Mutating a minibinder against a Paracoccaceae acetyltransferase

The target was an acetyltransferase from Paracoccaceae.

Target sequence: MDADGVRRIVAHGGLLPRKRRRAHVGEVVLIVHDDHVGRGYGASVLRALLDLADNWLGLRRLELEVNADNLFAIRLYERHGFVVEGTKRGDVLRAGELIDSHVMGRLRDTPQRKTVQPGETG

Starting binder sequence: SDEAKKYVEELLEGVEKLLEKLSDGFAFFVIVFIEDGEPDVSVAPLGSKAKKFAREDIEALREVLEELEEEEDSEEVYERVFEIYQELLEKYA

Co-folded model of the target and the binder:
């Protein structure tokens, strides 16, 4: 038995592709456990989900919801191209208080083609 | 313990959020960061192709997590949680 300790999950996430006319859209769910905030774990999960979405699934839009007072998560998402697109007022009840949620979206251009340039315009 | 209970509750919150978003059987990748006795982080590699997780697999995960809420031994909880997440990832690798 090696000397590794008990392994703990410190962050997890999911990517939920939409269907039909929204097949280019994915919803992101990301949870970073409170004891591990600020250690880059959330960014690592998010980057893996973005790589999957962008480079293997070809999704053109990602969206998520985040409590409006979760400034660390909002900054993380903004650093990765998400923009607040709207706010759901009073969306979540917490300890007798109504908390707003932001809807954030990330939209990217069509993935680039690898091309061999046969002839060029003159 | 209170620590293990908090850990499972946070995982359950995430799982419930995913179940609320699933309208039918859709797959997603669950990324697990592994923390051992040293401050290292292991990222489970995502396969080059996404595989759809059946809703039933996510509900099974929730059921295991609910059972673990009552477990007193925090090390048993951490090990069982890691095992079920790894089994899920390997199923869809």
């Amino acid at each position: 038995m090696d000397a590794d300790g008990v392994r703990r999950i410190v962050a997890h996430g999911g990517l939920l592709p939409r269907k039909r006319r929204r097949a280019h859209v994915g919803e992101v769910v990301l949870i970073v456990h409170d004891d591990h905030v600020g250690r880059g774990y959330g960014a690592s999960v998010l980057r893996a989900l973005l790589d999957l979405a962008d480079n293997w699934l070809g999704l053109r839009r990602l969206e998520l919801e985040v409590n409006a007072d979760n400034l660390f998560a909002i900054r993380l998402y903004e650093r990765h191209g998400f923009v607040v697109e709207g706010t759901k007022r009073g969306d979540v009840l917490r300890a007798g208080e109504l908390i707003d949620s932001h809807v954030m979206g990330r939209l990217r251009d069509t993935p680039q083609r690898k091309t061999v340039q046969p002839g060029e315009t003159g | 313990s209170d620590e293990a209970k908090k850990y499972v509750e946070e995982l359950l919150e995430g799982v419930e959020k995913l179940l609320e978003k699933l309208s039918d059987g859709f797959a997603f990748f669950v990324i697990v960061f592994i923390e051992d006795g040293e401050p290292d982080v292991s990222v489970a590699p995502l396969g080059s192709k996404a595989k759809k997780f059946a809703r039933e697999d996510i509900e099974a995960l929730r059921e295991v997590l609910e059972e673990l809420e009552e477990e007193e031994d925090s090390e048993e909880v951490y090990e069982r949680v890691f095992e079920i997440y790894q089994e899920l990832l390997e199923k869809y690798a």

All structures and outcomes here were predicted by computation, and none was measured at the bench.

1. K17R with F28I appeared to compromise predicted binding relative to the starting design, which remained the incumbent. Binder Lys17, in helix 1, had rested on target Val29, and binder Phe28, in strand 1, on target Leu15. The variant could not be placed reliably, so its contacts offered no explanation.

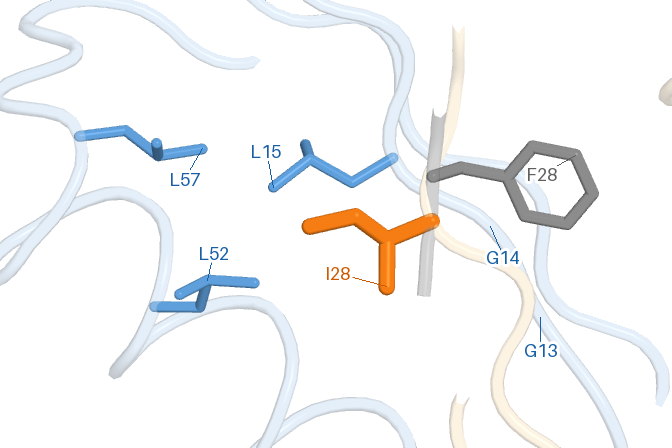
F28I near target Leu15, Leu52 and Leu57, with the old side chain gray, the new one orange and target residues blue. In every panel, a dashed line is a polar contact in that particular model; the text counts only contacts that most of the models share.

2. With Y7F and Y78F in place, the target was predicted to be engaged worse than by the incumbent. Binder Tyr7 had hydrogen-bonded to the backbone of target Ile9, while binder Tyr78, in helix 3, lay against target Val6 and Arg8. The new pose was uncertain, but phenylalanine lacks the hydroxyl for that bond, a plausible cost.

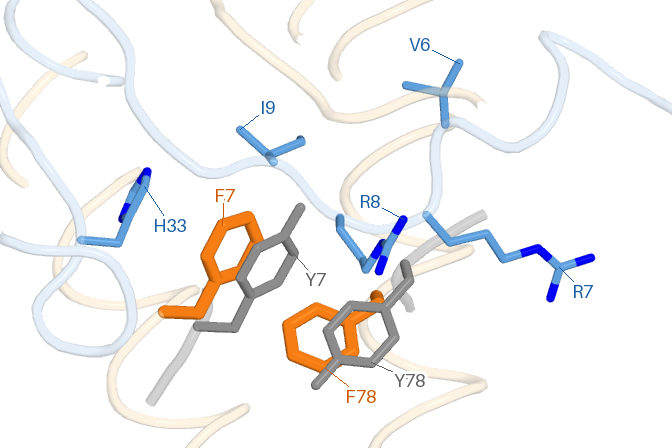
Y7F and Y78F beside target Val6, Arg8 and Ile9.

3. The effect of Y7E and D36P on predicted binding was strongly detrimental. Glutamate removed the ring that had covered target Ile9, and proline entered a binder loop that only grazed target Gly5 and Val6. No dependable pose emerged; lost packing or a stiffened loop could have been responsible.

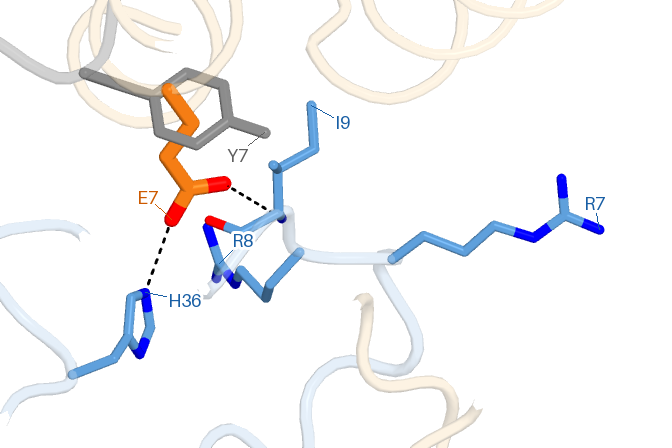
Y7E near target Arg7, Arg8 and Ile9.

4. Per the run, F33H with Y78W appeared to weaken predicted binding. Binder Phe33, in strand 1, had only brushed target Arg8 through Val10. Histidine made that site more polar, while tryptophan enlarged the ring facing target Val6 and Arg8. Where either settled was unclear.

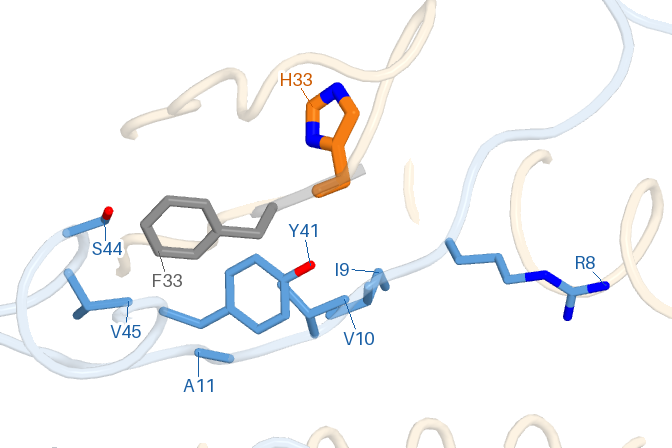
F33H alongside target Arg8, Ile9 and Val10.

5. With E35N and Y78W, modelled engagement was again poorer than the incumbent's, and the pose unresolved. Asparagine removed a strand 1 charge at the fringe of target Arg7. A second setback involving Y78W suggested that the larger ring fitted poorly, though it was never tried alone.

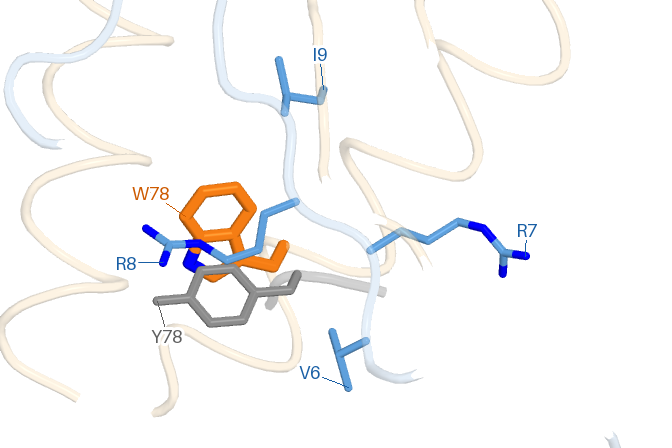
Y78W laid onto the earlier design's pose, near target Val6 and Arg8.

6. The effect of V32L and F33Y on predicted binding was favorable, and this variant became the incumbent. Both strand 1 positions had made only glancing contact. Now binder Leu32 formed backbone hydrogen bonds with target Val10 and Ala11 and nestled among target Val10, Tyr41, Ser44 and Val45, while binder Tyr33 lay over target Arg7 and Ile9. Strand pairing and nonpolar burial probably outweighed losses elsewhere, including the hydrogen bond from binder Glu10 to target His33.

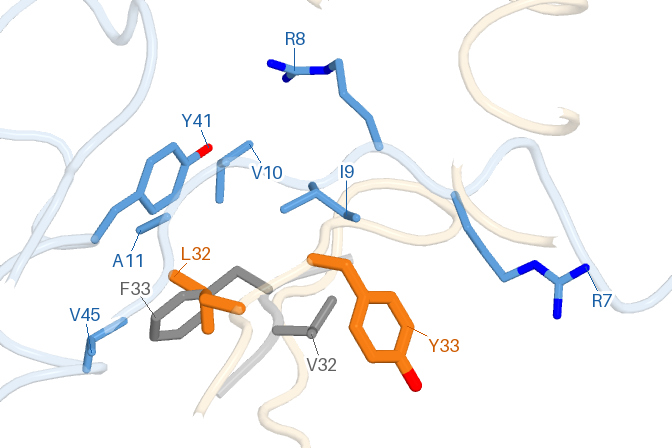
V32L and F33Y among target Arg7, Ile9, Val10, Tyr41 and Val45.

7. L11M with V43I appeared to boost predicted binding, and both were carried forward. In helix 1, binder Met11 kept leucine's contacts with target Ile9 and His33 and also reached target His12, as a longer, flexible side chain might. Binder Ile43, in strand 2, just skimmed target Leu52, whereas valine had made no lasting contact. Either could have contributed.

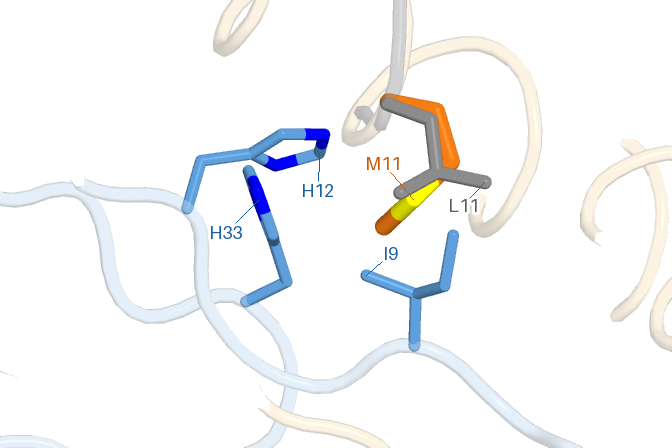
L11M beside target Ile9, His12 and His33.

8. With K17I and A93Q in place, the target was predicted to be engaged better than by the incumbent, and both were kept. Binder Ile17 leaned on target Ile31, as lysine had in the incumbent, and the binder's terminal residue 93 still found no steady partner. Isoleucine may suit a nonpolar neighbor better, but the unchanged contacts did not explain the gain.

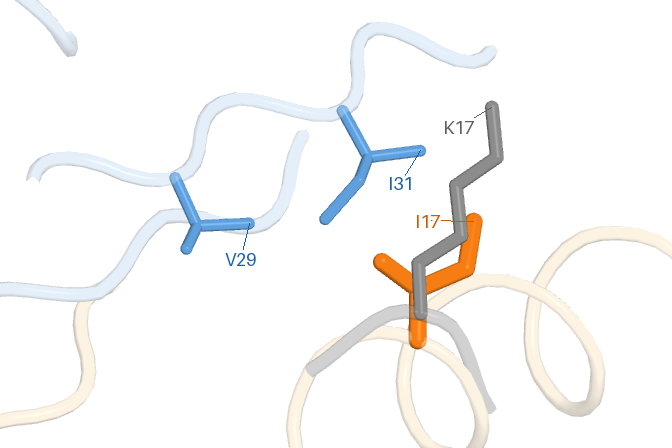
K17I near target Val29 and Ile31.

9. The computed effect of I17L and F28Y on binding was severely detrimental. Binder residue 17 shifted from target Ile31 to Val29. Binder Tyr28 retained phenylalanine's backbone bond to target Leu15 and its packing against target Pro17, Leu52 and Leu57. Leucine's different branching may have unsettled helix 1, or the hydroxyl may have been unwelcome in that greasy patch.

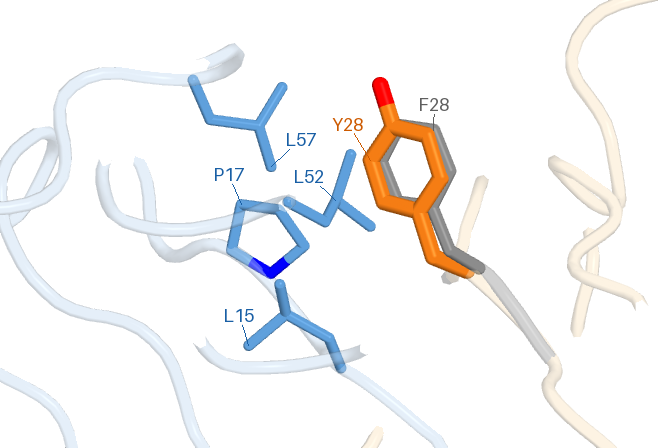
F28Y among target Leu15, Pro17, Leu52 and Leu57.

10. E10N with E79R appeared to compromise modelled binding. Binder Glu79, in helix 3, had held target Arg7 through a salt bridge and a hydrogen bond to its backbone. Arginine lost both, consistent with repulsion between like charges. Binder Asn10 also loosened the contact with target His33, so the cost may have been shared.

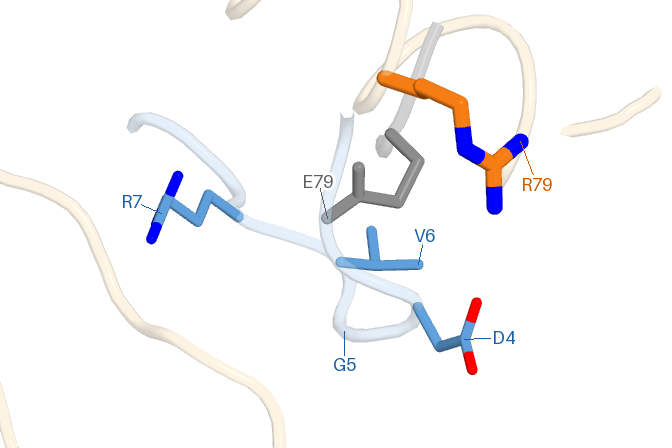
E79R near target Val6 and Arg7.

11. With F28M and V30F, predicted engagement fell far below the incumbent's. Both strand 1 residues kept their backbone bonds, but binder Met28 no longer reached target Pro17, and binder Phe30 stopped packing against target Gly13 while staying on target Leu49. Pairing alone was apparently insufficient without closely fitting side chains.

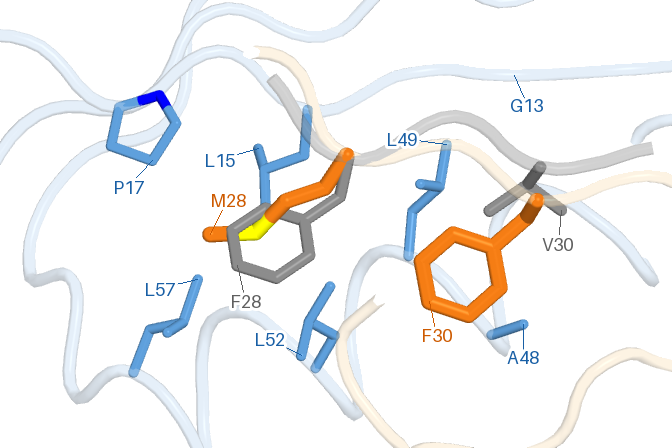
V30F and F28M near target Gly13, Pro17, Leu49 and Leu52.

12. The effect of F26L and F82Y on predicted binding was very unfavorable. In the binder loop before strand 1, Phe26 had sat against target Pro17, whereas leucine merely brushed target Leu16. Binder Tyr82, in helix 3, preserved the contacts with target Arg7 and Ile9. Aromatic rings stack well on proline, making that loss a likely contributor.

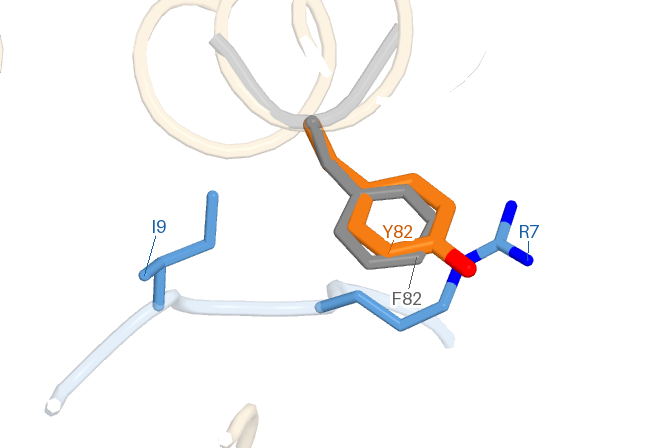
F82Y beside target Arg7 and Ile9.

13. Per the run, I17L with I34M appeared to weaken predicted binding greatly. Binder Leu17 again moved from target Ile31 to Val29. In strand 1, binder Met34 kept the backbone bond to target Arg8 and contact with target Val10, but lost isoleucine's packing against target Tyr41. Either change of shape could have spoiled the fit.

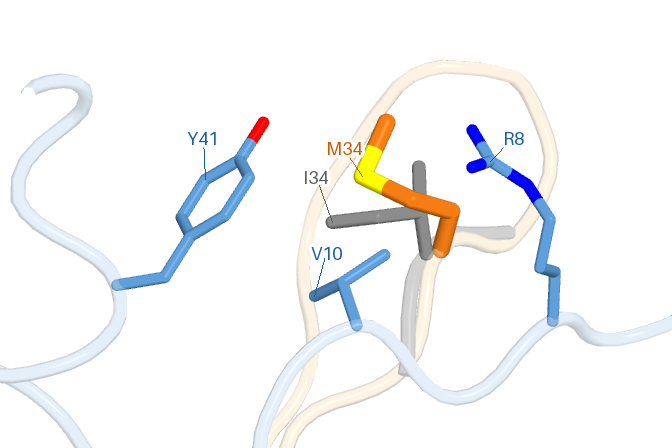
I34M near target Arg8, Val10 and Tyr41.

14. With F29Q and I34Q in place, the modelled hold on the target was much poorer than the incumbent's. Binder Gln29 hydrogen-bonded to target His12, where phenylalanine had only grazed target Gly13 and Gly14. Binder Gln34 exchanged packing against target Tyr41 for a hydrogen bond. The new bonds perhaps failed to repay the cost of stripping water from the amides.

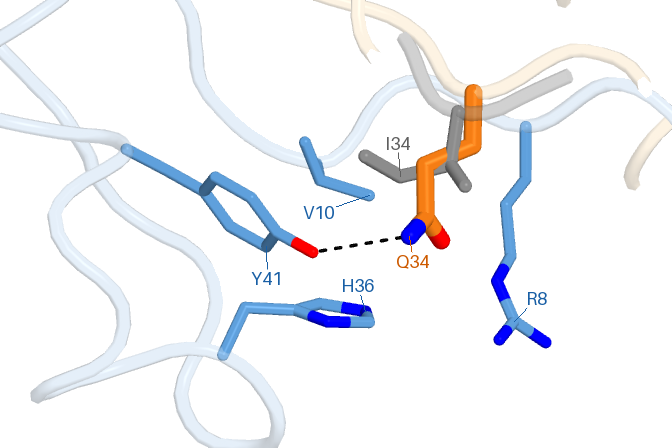
I34Q beside target Arg8, Val10 and Tyr41.

15. The predicted effect of I34V and V81A on binding was strongly detrimental. Binder Val34 kept all of isoleucine's partners, and binder residue 81, in helix 3, remained marginal to target Ile9, so local contacts explained little. Smaller side chains may have underfilled the interface or the binder's core; farther away, binder Val15 and Leu18 lost contact with target His12.

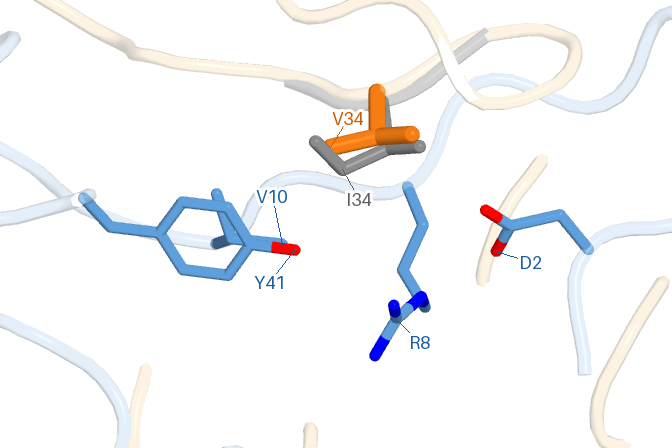
I34V near target Arg8, Val10 and Tyr41.

16. Y7I with D36A appeared to compromise computed binding severely. Binder Ile7 made no persistent contact, giving up tyrosine's packing against target Arg8 and its bond to the backbone of target Ile9. Binder residue 36 stayed peripheral. Together with the phenylalanine and glutamate variants, this suggested that position 7 needed both ring and hydroxyl.

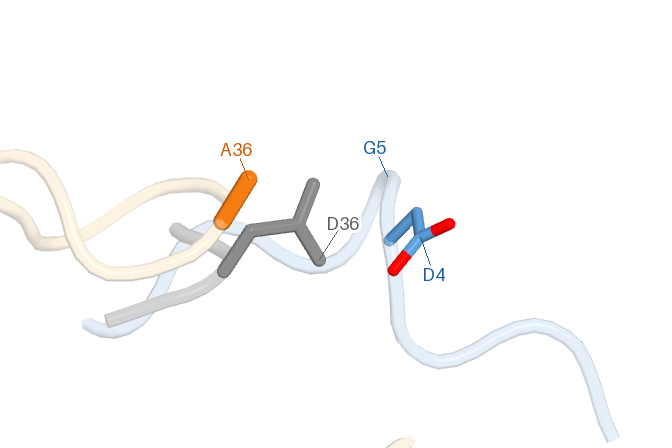
D36A near target Asp4 and Gly5.

17. With D24M and Q86N, the target was predicted to be engaged far worse than by the incumbent. The binder's loop residue Asp24 had lightly touched target Arg18 and Lys19, and its helix 3 residue Gln86 target Arg7; neither replacement held a contact. Removing an acid near basic residues may have mattered, but such faint contacts hardly explained so large a drop.

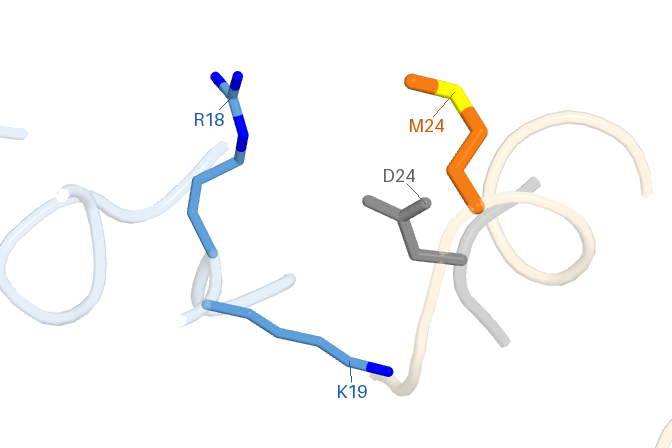
D24M near target Arg18 and Lys19.

The best design overall was variant 8, carrying L11M, K17I, V32L, F33Y, V43I and A93Q. It was predicted to bind far better than the start, with a confidently modelled interface.

Final binder sequence: SDEAKKYVEEMLEGVEILLEKLSDGFAFFVILYIEDGEPDVSIAPLGSKAKKFAREDIEALREVLEELEEEEDSEEVYERVFEIYQELLEKYQ

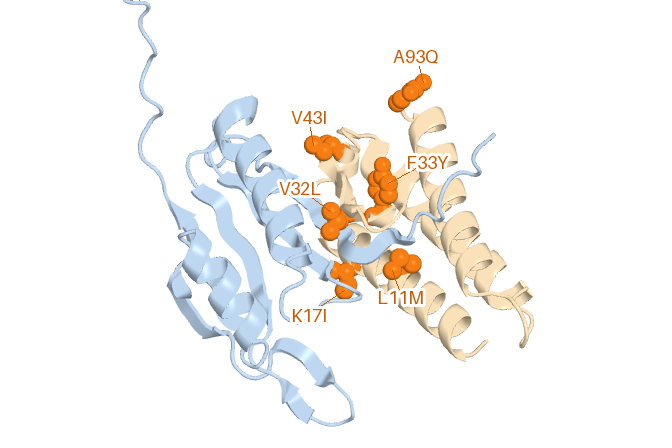
The final complex, with the target pale blue, the binder pale orange and side chains that differ from the start as orange spheres.

The predictions favored a binder strand paired with the target between Arg8 and Leu15, through the backbones of binder residues 28, 30, 32 and 34. Each carried a well-fitted nonpolar side chain: phenylalanine at 28 against target Pro17, Leu52 and Leu57; valine at 30 against target Gly13 and Leu49; and leucine at 32 and isoleucine at 34 against target Val10 and Tyr41. Nearby, the rings of binder Phe26 and Tyr33 covered target Pro17 and Ile9, respectively.

In binder helix 1, they favored tyrosine at 7 for the backbone of target Ile9, methionine at 11 against target Ile9 and His33, and isoleucine at 17 against target Ile31. Binder Val15 and Leu18 covered target His12, and binder Lys21 formed salt bridges with target Glu27 and Glu65. In helix 3, they favored an acid at 79 for target Arg7, flanked by binder Tyr78 and Phe82.

Because mutations came in pairs, these individual preferences remained inferences. On balance, the predictions argued against replacing binder Tyr7, reversing the charge at 79, trading the strand's nonpolar packing for polar bonds, or assuming that conservative swaps at binder positions 17, 28 and 34 would be harmless.